Residue replacements in an antibody Fv against a single-stranded DNA-binding protein

The target is single-stranded DNA-binding protein from Rathayibacter: MLLTMMTGWVVGAPEPLDPRTDAGRVVFSCLIEQPDGADAVVYAICGGHAAITTLATVRVGDLVSVSGTARLLSAPGSGDRAWVTVEIEAAETTVLVSRPVAVA

The starting Fv (H: marks heavy-chain and L: light-chain residues, target residues have no prefix, and each chain is numbered sequentially): VH: EVQLVESGGGLVQPGGSLRLSCAASGFTFSSSDMHWVRQAPGKGLEWVAYIDVGDGDTYYADSVKGRFTISADTSKNTAYLQMNSLRAEDTAVYYCARDYFTNPYIRKEGDQTSYWGQGTLVTVSS VL: DIQMTQSPSSLSASVGDRVTITCRASQSVHVFLAWYQQKPGKAPKLLIYSTYFLDSGVPSRFSGSRSGTDFTLTISSLQPEDFATYYCQQYFVFPWTFGQGTKVEIK

Computed backbone of the complex, before any changes:
């Protein structure tokens, strides 16, 4: 079991998964910035109360903290660079910074 | 099928007013992000205005603040751009656009993240 | 305001060439950078959003990358339909801003 906590920018809106296979579950996507490395894709998958909260509060452009059980995906097969992709299951999400309105 | 259709463009004198409309269909308008982008003849793209239809928040480019007002009417599925105190430099094709940043994990075939109208020409000339 | 600076302003290339276009943000926009293609008389078409993600129906020869505030659009093997003007756009903070455009022409 790989427990993790990641901070990332929401880039894909929260959406319900297929109710036939994943009833009551919601997924959204983040990009994790790295100072000296490649950005990483995280899919946060949550159910129950966390799914309800996520649909209500998480928006594209938010900075979030995501915690849960990580599952590493197979190496992506695309182009000159491979994506690093992680699913975080049973995700708990905290909005750290809401979508910016303006920068001074 | 998502469609955006701009209308209301035309010729207007400096200092005049014009209202552009963007009729929307094929998506949930009441929770959408809508914006206007313009392009002067032979020039690049300039973002103009934004509205979060759901909460009514609006933002404007500095070049149009105080002169232009973006609005939405959910009963008509239509966004508007009210343009007042028009100047020659406002001459452009005006596009409306709707964005929805899809989640690649569940992306459905044919779902685009961004939809744009055909544009409507506004000419401000004496 | 965040200024987006594209280079080059124009380029000539042959079918089959690898083409790169760069866009530099005057301050961090994190990953909130889009690439658009525009052909004469047409509305812009989104190619890439969030730096990396191809919009639906965009061919896999298009790709995006980032190093800090420097963003790159790459066309791995240029096709006849790719001759167009390309724009980057940041959508991190208002006002949203476009680069000045890069025209890709047939050599």
């Amino acid at each position: 079991m790989l427990l993790t906590m990641m901070t990332g920018w929401v880039v894909g809106a929260p959406e319900p998964l297929d109710p036939r296979t994943d009833a009551g579950r919601v997924v959204f996507s983040c990009l994790i910035e790295q100072p000296d490395g490649a950005d990483a894709v995280v899919y946060a998958i949550c159910g129950g109360h966390a799914a309800i909260t996520t649909l209500a509060t998480v928006r594209v452009g938010d900075l979030v903290s995501v915690s849960g059980t990580a599952r590493l995906l197979s190496a992506p097969g695309s182009g000159d660079r491979a994506w690093v992709t992680v699913e975080i299951e049973a995700a708990e999400t905290t909005v750290l910074v809401s979508r910016p309105v303006a920068v001074a | 099928e998502v469609q955006l259709v701009e209308s209301g463009g035309g010729l207007v004198q400096p200092g005049g007013s014009l209202r552009l409309s963007c009729a929307a269909s094929g998506f949930t308008f009441s929770s959408s992000d809508m914006h206007w982008v313009r392009q002067a003849p032979g020039k690049g793209l300039e973002w103009v205005a934004y509205i979060d239809v759901g909460d009514g928040d609006t933002y404007y480019a500095d070049s149009v603040k105080g002169r232009f007002t973006i609005s939405a009417d959910t009963s008509k599925n239509t966004a508007y751009l009210q343009m007042n105190s028009l100047r020659a430099e406002d001459t452009a094709v005006y596009y409306c656009a709707r964005d929805y940043f899809t989640n690649p994990y569940i992306r459905k075939e044919g779902d685009q993240t961004s939809y744009w109208g055909q544009g409507t020409l506004v000419t401000v000339s004496s | 305001d965040i200024q987006m600076t594209q280079s080059p302003s124009s380029l000539s290339a042959s079918v089959g060439d690898r083409v790169t276009i760069t866009c530099r943000a005057s301050q961090s926009v994190h990953v909130f950078l889009a690439w658009y293609q525009q052909k004469p008389g047409k509305a812009p078409k989104l190619l890439i959003y969030s730096t990396y993600f191809l919009d639906s129906g965009v061919p896999s020869r298009f790709s995006g990358s980032r190093s800090g505030t420097d963003f790159t659009l790459t066309i791995s093997s240029l096709q006849p339909e790719d001759f167009a003007t390309y724009y980057c756009q940041q959508y991190f903070v208002f006002p949203w801003t476009f680069g000045q455009g890069t025209k890709v022409e047939i050599k």

All structures and changes in binding described here are computational predictions, and none has been checked by measurement.

1. The first candidate combines H:D33T, H:D52L and H:Y105P. The aspartates form salt bridges with R99 and R59 respectively, while H:Y105 lies against L17, V27 and Y43 and hydrogen-bonds to E87. Once these replacements are in, affinity is predicted to be lower. None of the new residues holds a steady contact and the pose shifts, probably because both charge pairing and aromatic surface are gone. The starting Fv remains the running best.

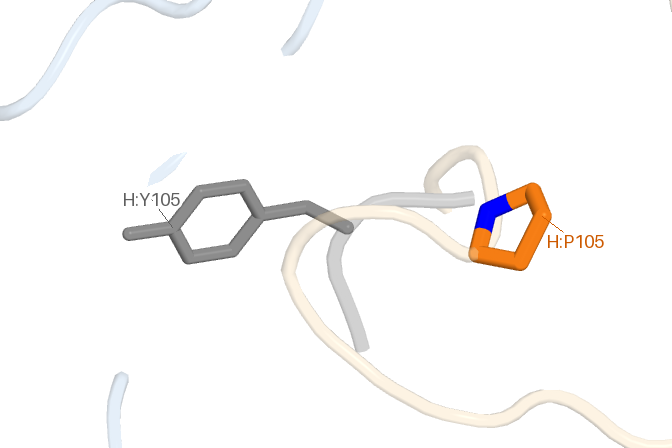
H:Y105P, with the old binder overlaid on the new pose, the old side chain gray and the new one orange; target residues, blue in close-ups, are too distant to appear here. These views use one predicted model apiece and draw its polar contacts as dashes; the text follows the consensus of the predictions, so the two can differ.

2. H:F101Y, H:P104T and H:I106N all fall in CDR-H3. H:F101 touches V60 and pairs backbones with A13, H:P104 grazes S29 and Y43, and H:I106 rests on E15 and V27. Our model suggests that the set enhances recognition of the target. H:Y101 keeps the old contacts, H:N106 only brushes L17, and H:T104 hydrogen-bonds to Y43. That hydroxyl may help, as may a new bond from H:N103 to the A13 backbone. All three replacements carry forward.

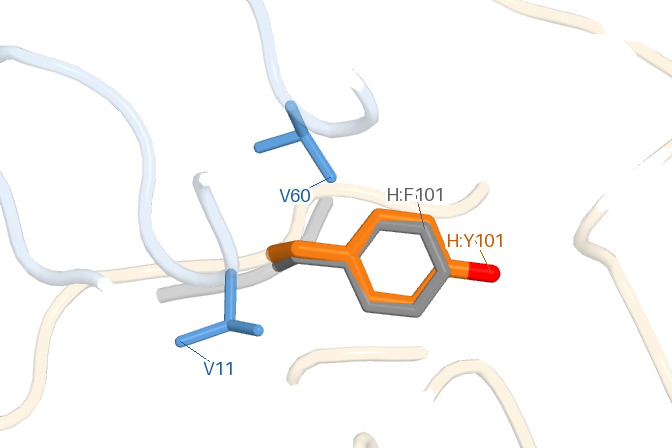
H:F101Y beside target residues V11 and V60.

3. Next come H:Y59V, H:N103I and H:Y105D. H:Y59 touches V101, H:N103 hydrogen-bonds to A13 and E15, and H:Y105 covers the patch around V27 and Y43. The modelled variant seems to bind less strongly than the running best. In a shifted pose, H:V59 makes only marginal contact, H:I103 has just a backbone bond to A13, and H:D105 bonds to S29. A small carboxylate is probably poor cover for a largely hydrophobic patch.

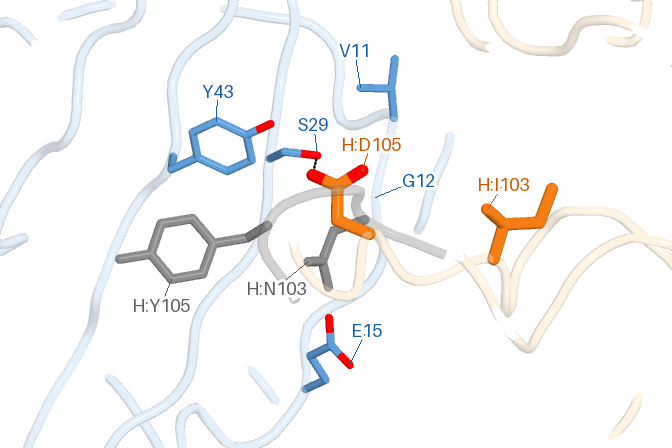
H:N103I and H:Y105D near E15, S29 and Y43, with the old binder overlaid on the new pose.

4. H:T102K, L:S50L and L:V93T alter, in order, a hydrogen-bond partner of E15, a neighbour of V11, and a valine against P100, A102 and V103. In this model, they appear to leave the Fv much worse at binding. L:L50 still meets V11, but H:K102 finds no steady partner and L:T93 only skims V103. H:Y100 also leaves A13 and E15, so the cost is probably spread over both CDR3 loops.

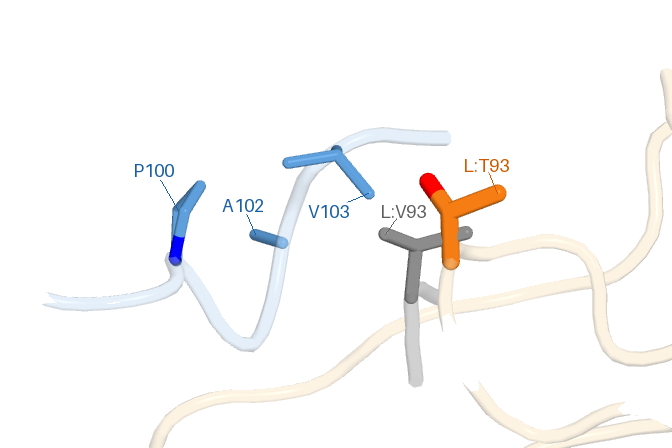
L:V93T with P100, A102 and V103.

5. H:Y59S, L:S50T and L:F92L change residues touching V101, V11, and the W9/P100 pair respectively. The expected effect on affinity is strongly detrimental. L:T50 retains V11, but H:S59 disengages and L:L92 hardly reaches P100. Losing both rings likely removes nonpolar contact that the smaller side chains cannot supply.

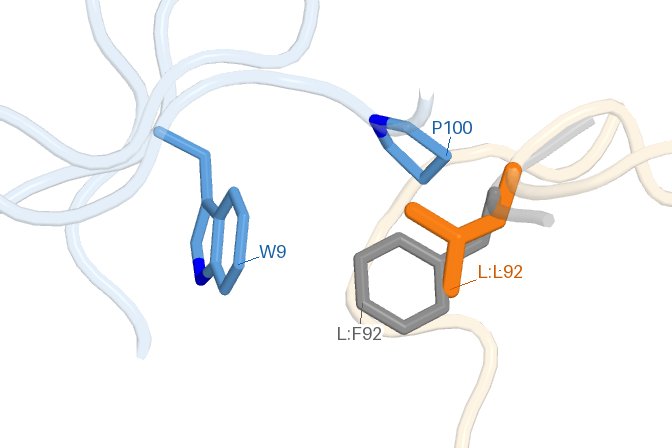
L:F92L with W9 and P100.

6. This candidate carries H:Y105I, L:Y52W and L:F92L. H:Y105 covers the V27 patch, L:Y52 lies against L31 and W83 while hydrogen-bonding to D39, and L:F92 meets W9 and P100. With these in the sequence, predicted affinity is much lower. The model cannot place the Fv reliably, so contacts offer no explanation.

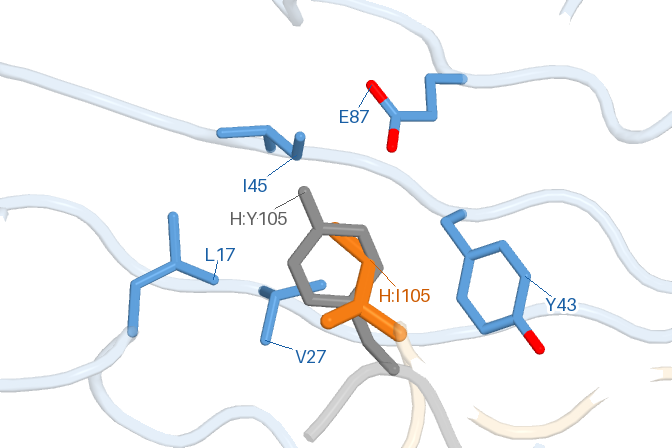
H:Y105I with L17, V27, Y43, I45 and E87.

7. H:Y105W and L:F92A revisit the V27 patch and the W9/P100 pair, while L:P95E replaces a proline with no steady contact. Our model suggests that together they enhance recognition. H:W105 covers L17, V27 and Y43, and its backbone bonds to E15. L:A92 gives up W9, but L:E95 pairs backbones with V101 and touches A102. Elsewhere, H:D99 gains a salt bridge to R99, while H:Y100 releases A13 and E15. Proline lacks a backbone NH, so removing it may matter more than adding glutamate's charge. This becomes the running best.

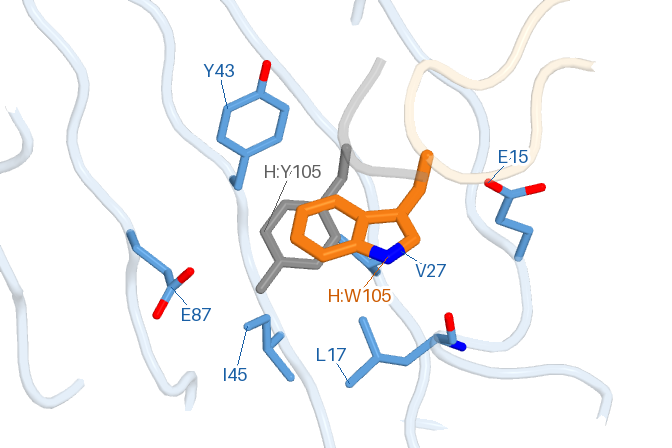
H:Y105W among E15, L17, V27 and Y43.

8. H:W105Y, H:N106I and L:A92F restore starting residues. H:W105 occupies the V27 patch, H:N106 has no steady partner, and L:A92 grazes R99 and P100. The variant is predicted to bind less strongly than the running best. H:I106 regains E15 and V27, and L:F92 regains W9, but H:Y105 lacks the L17 contact and the bond to E15. Those losses may outweigh the gains, although tryptophan's contribution is not isolated.

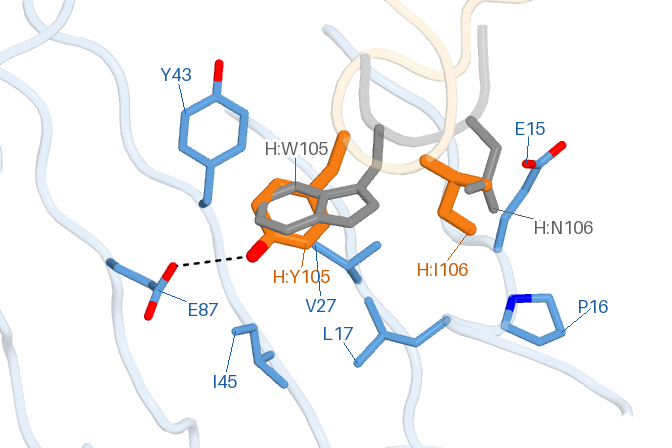
H:W105Y and H:N106I near E15, L17, V27 and Y43.

9. The replacements here are H:Y59L, L:F32Y and L:E95Y. H:Y59 and L:E95 both engage V101 and A102, and L:F32 sits against W9, V10 and G61. In this model, the Fv appears far worse at binding. No dependable pose emerges, so crowding by the added hydroxyl of L:Y32 is only a guess.

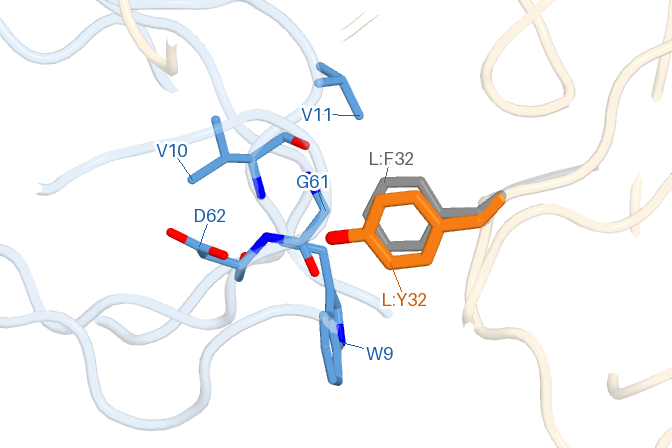
L:F32Y near W9, V10 and G61, with the variant overlaid on the earlier pose.

10. H:W105Y, H:N106T and L:E95P change the ring on the V27 patch, its unengaged neighbour, and a backbone partner of V101. The computed effect on affinity is strongly detrimental. H:Y105 still covers the patch and H:T106 brushes it, but L:P95 loses V101 and A102, and the H:D99 salt bridge disappears. Candidate 8 also has H:Y105 and suffers less, which suggests that proline is costly here, though the two also differ at H:106 and L:92.

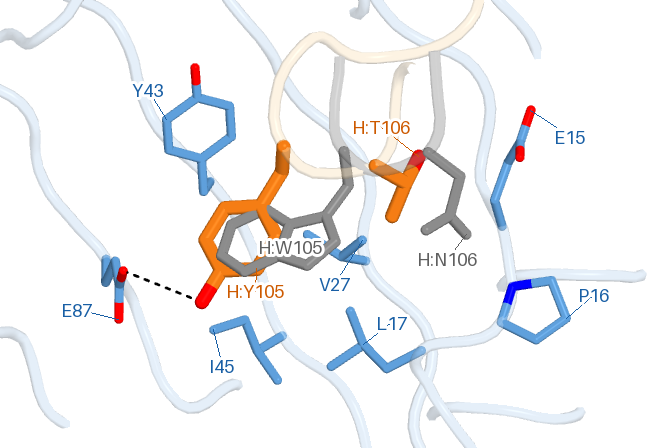
H:W105Y and H:N106T near E15, L17, V27, Y43 and E87.

11. Now consider L:Q27W, L:A92V and L:F94G. L:Q27 grazes V103, L:A92 grazes R99 and P100, and L:F94 lies against R99 and V101 while pairing backbones with P100 and V101. Once they are replaced, affinity is expected to be much lower. L:W27 settles against V103, L:V92 stays peripheral, and L:G94 keeps only the backbone bonds. The missing ring and glycine's flexibility are plausible causes.

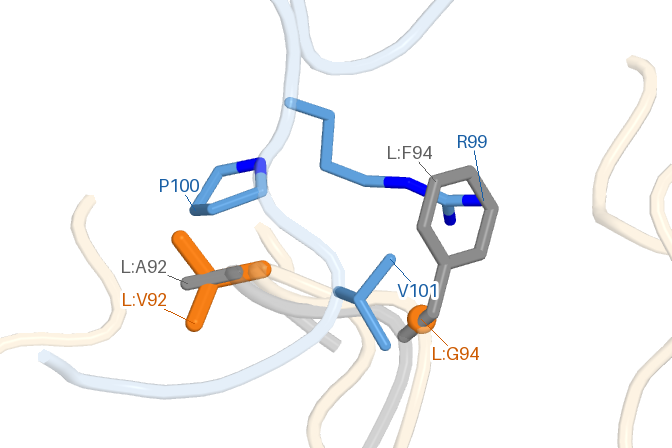
L:F94G and L:A92V beside R99, P100 and V101.

12. H:N106D, L:Y52R and L:Y91W come together. H:N106 is unengaged, L:Y52 contacts L31, D39, R81 and W83, and the L:Y91 backbone bonds to R99. Our model suggests that the set greatly hinders recognition. H:D106 stays free and L:W91 adds V60, but L:R52 only skims L31, D39 and V41. Arginine forms no salt bridge with D39 and apparently cannot stand in for the ring.

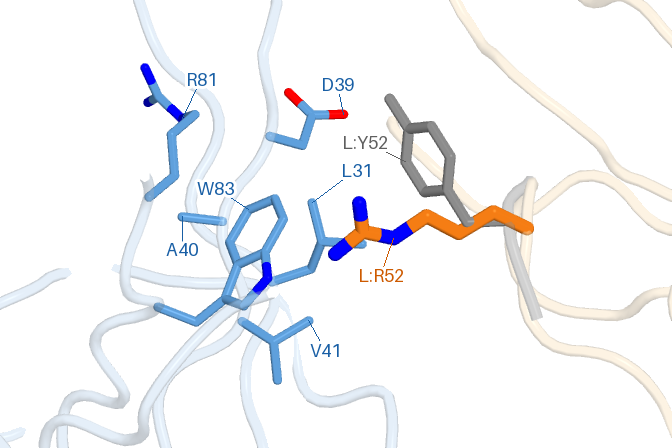
L:Y52R near L31, D39, R81 and W83.

13. L:Y52N and L:F53L replace the aromatic pair on L31 and W83, and L:W96F changes a residue at the edge of R99. The modelled variant seems to bind far less strongly than the running best. The pose shifts, with L:N52 hardly engaged, L:L53 on V11 and L:F96 still marginal. Uncovering W83 is a likely cost, along with losing the H:D99 salt bridge.

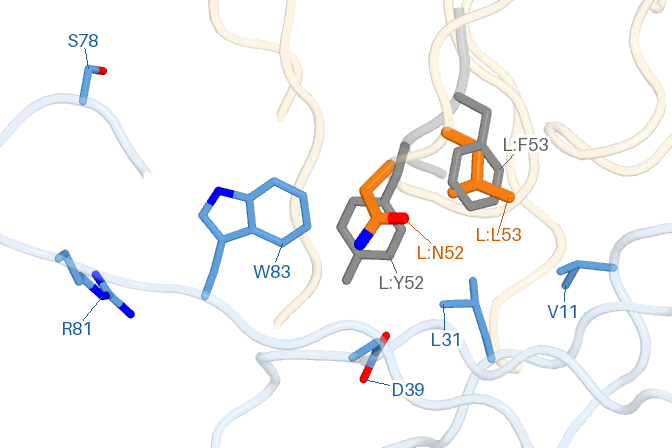
L:Y52N and L:F53L near V11, L31, D39 and W83.

14. This set is L:H30N, L:F32M and L:S50A. L:H30 touches W9 and hydrogen-bonds to E33, L:F32 meets W9, V10 and G61, and L:S50 touches V11. In this model, it appears to leave the Fv worse at binding. L:N30 keeps W9 but loses E33, L:M32 trades V10 for V11, and L:A50 retains V11. The lost hydrogen bond may contribute, as may L:Y52 and L:F53 slipping off W83.

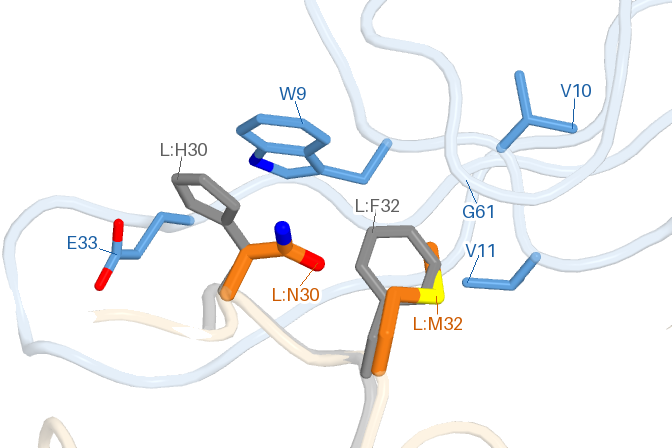
L:F32M and L:H30N with W9, V10, V11, E33 and G61.

15. L:V31L, L:S50Y and L:F53G alter residues resting on target L31, V11, and the L31/W83 pair respectively. The predicted effect on affinity is severely detrimental. Without a trustworthy pose the cause stays open, though added bulk and a lost ring could both spoil the fit.

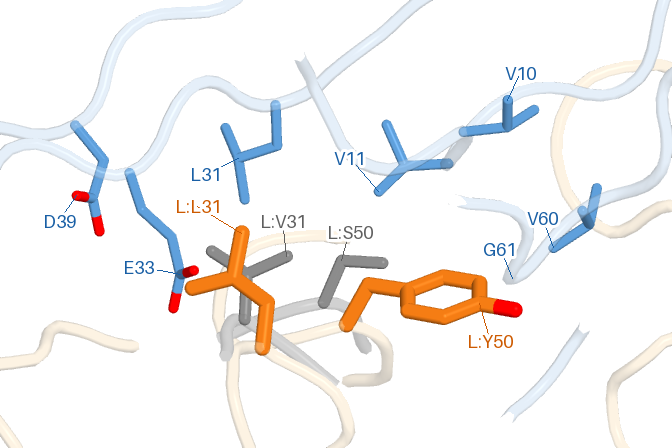
L:V31L and L:S50Y near target residues V11, L31 and E33.

16. L:Y52L and L:F53Q change the rings on L31 and W83, and L:F94M changes the one on R99 and V101. With these in place, computed affinity is much lower. L:M94 preserves its predecessor's contacts, whereas L:L52 and L:Q53 make only glancing ones and L:H30 loses E33. That points toward the CDR-L2 rings, consistent with candidates 12 and 13.

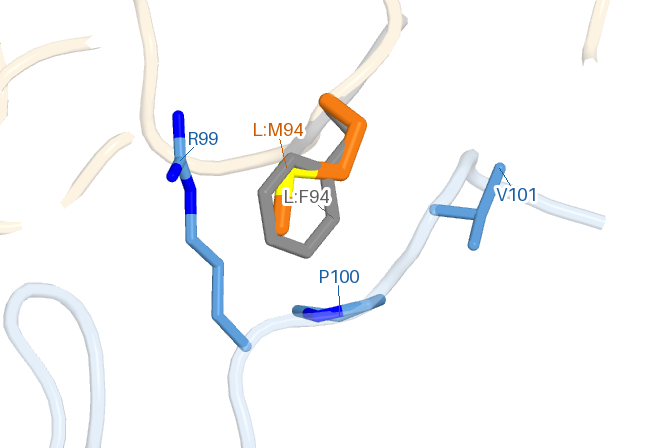
L:F94M beside R99, P100 and V101.

17. H:Y50G and H:Y100W replace residues lightly touching V101 and V60 respectively, and L:F32E replaces the ring against W9, V10 and G61. Our model suggests that they greatly hinder recognition. No reliable pose is available to explain this, although burying a carboxylate on that nonpolar surface would probably be costly.

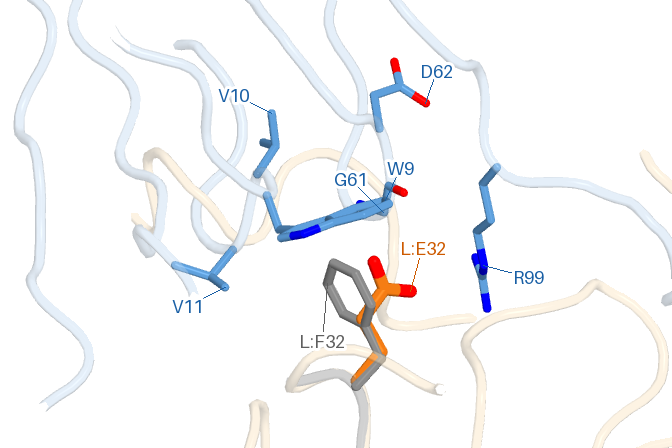
L:F32E near W9, V10, G61 and D62, with the variant overlaid on the earlier pose.

Candidate 7 is the overall best, predicted to bind far better than the starting Fv. It carries H:F101Y, H:P104T, H:Y105W, H:I106N, L:F92A and L:P95E: VH: EVQLVESGGGLVQPGGSLRLSCAASGFTFSSSDMHWVRQAPGKGLEWVAYIDVGDGDTYYADSVKGRFTISADTSKNTAYLQMNSLRAEDTAVYYCARDYYTNTWNRKEGDQTSYWGQGTLVTVSS VL: DIQMTQSPSSLSASVGDRVTITCRASQSVHVFLAWYQQKPGKAPKLLIYSTYFLDSGVPSRFSGSRSGTDFTLTISSLQPEDFATYYCQQYAVFEWTFGQGTKVEIK

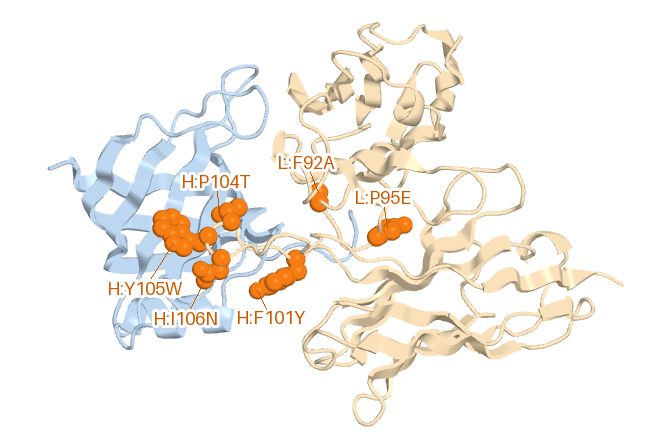
The whole final complex, with the target pale blue, the binder pale orange, and side chains that differ from the start as orange spheres.

Since replacements always come in groups, preferences at single positions are inferences. In CDR-H3, the predictions favor a large aromatic at H:105, tryptophan in the best design, over L17, V27 and Y43. Beside it, small polar residues at H:102 to H:104 engage A13, E15 and S29, and H:D99 pairs with R99. Along the target's R99 to V103 stretch, they favor nonpolar contact from H:Y59, L:V93 and L:F94, plus a backbone at L:95 that is free to hydrogen-bond, as with glutamate. In that setting, alanine suffices at L:92.

Elsewhere, the predictions favor keeping L:F32 against W9, a small residue at L:50 beside V11, and L:Y52 and L:F53 over L31 and W83. L:H30 supplies a hydrogen bond to E33, and framework L:R66 pairs with E33 and D39. They disfavor sets that strip the CDR-L2 rings, put charge at L:32 or L:52, place proline or aspartate at H:105, reduce L:94 to glycine, or return proline to L:95.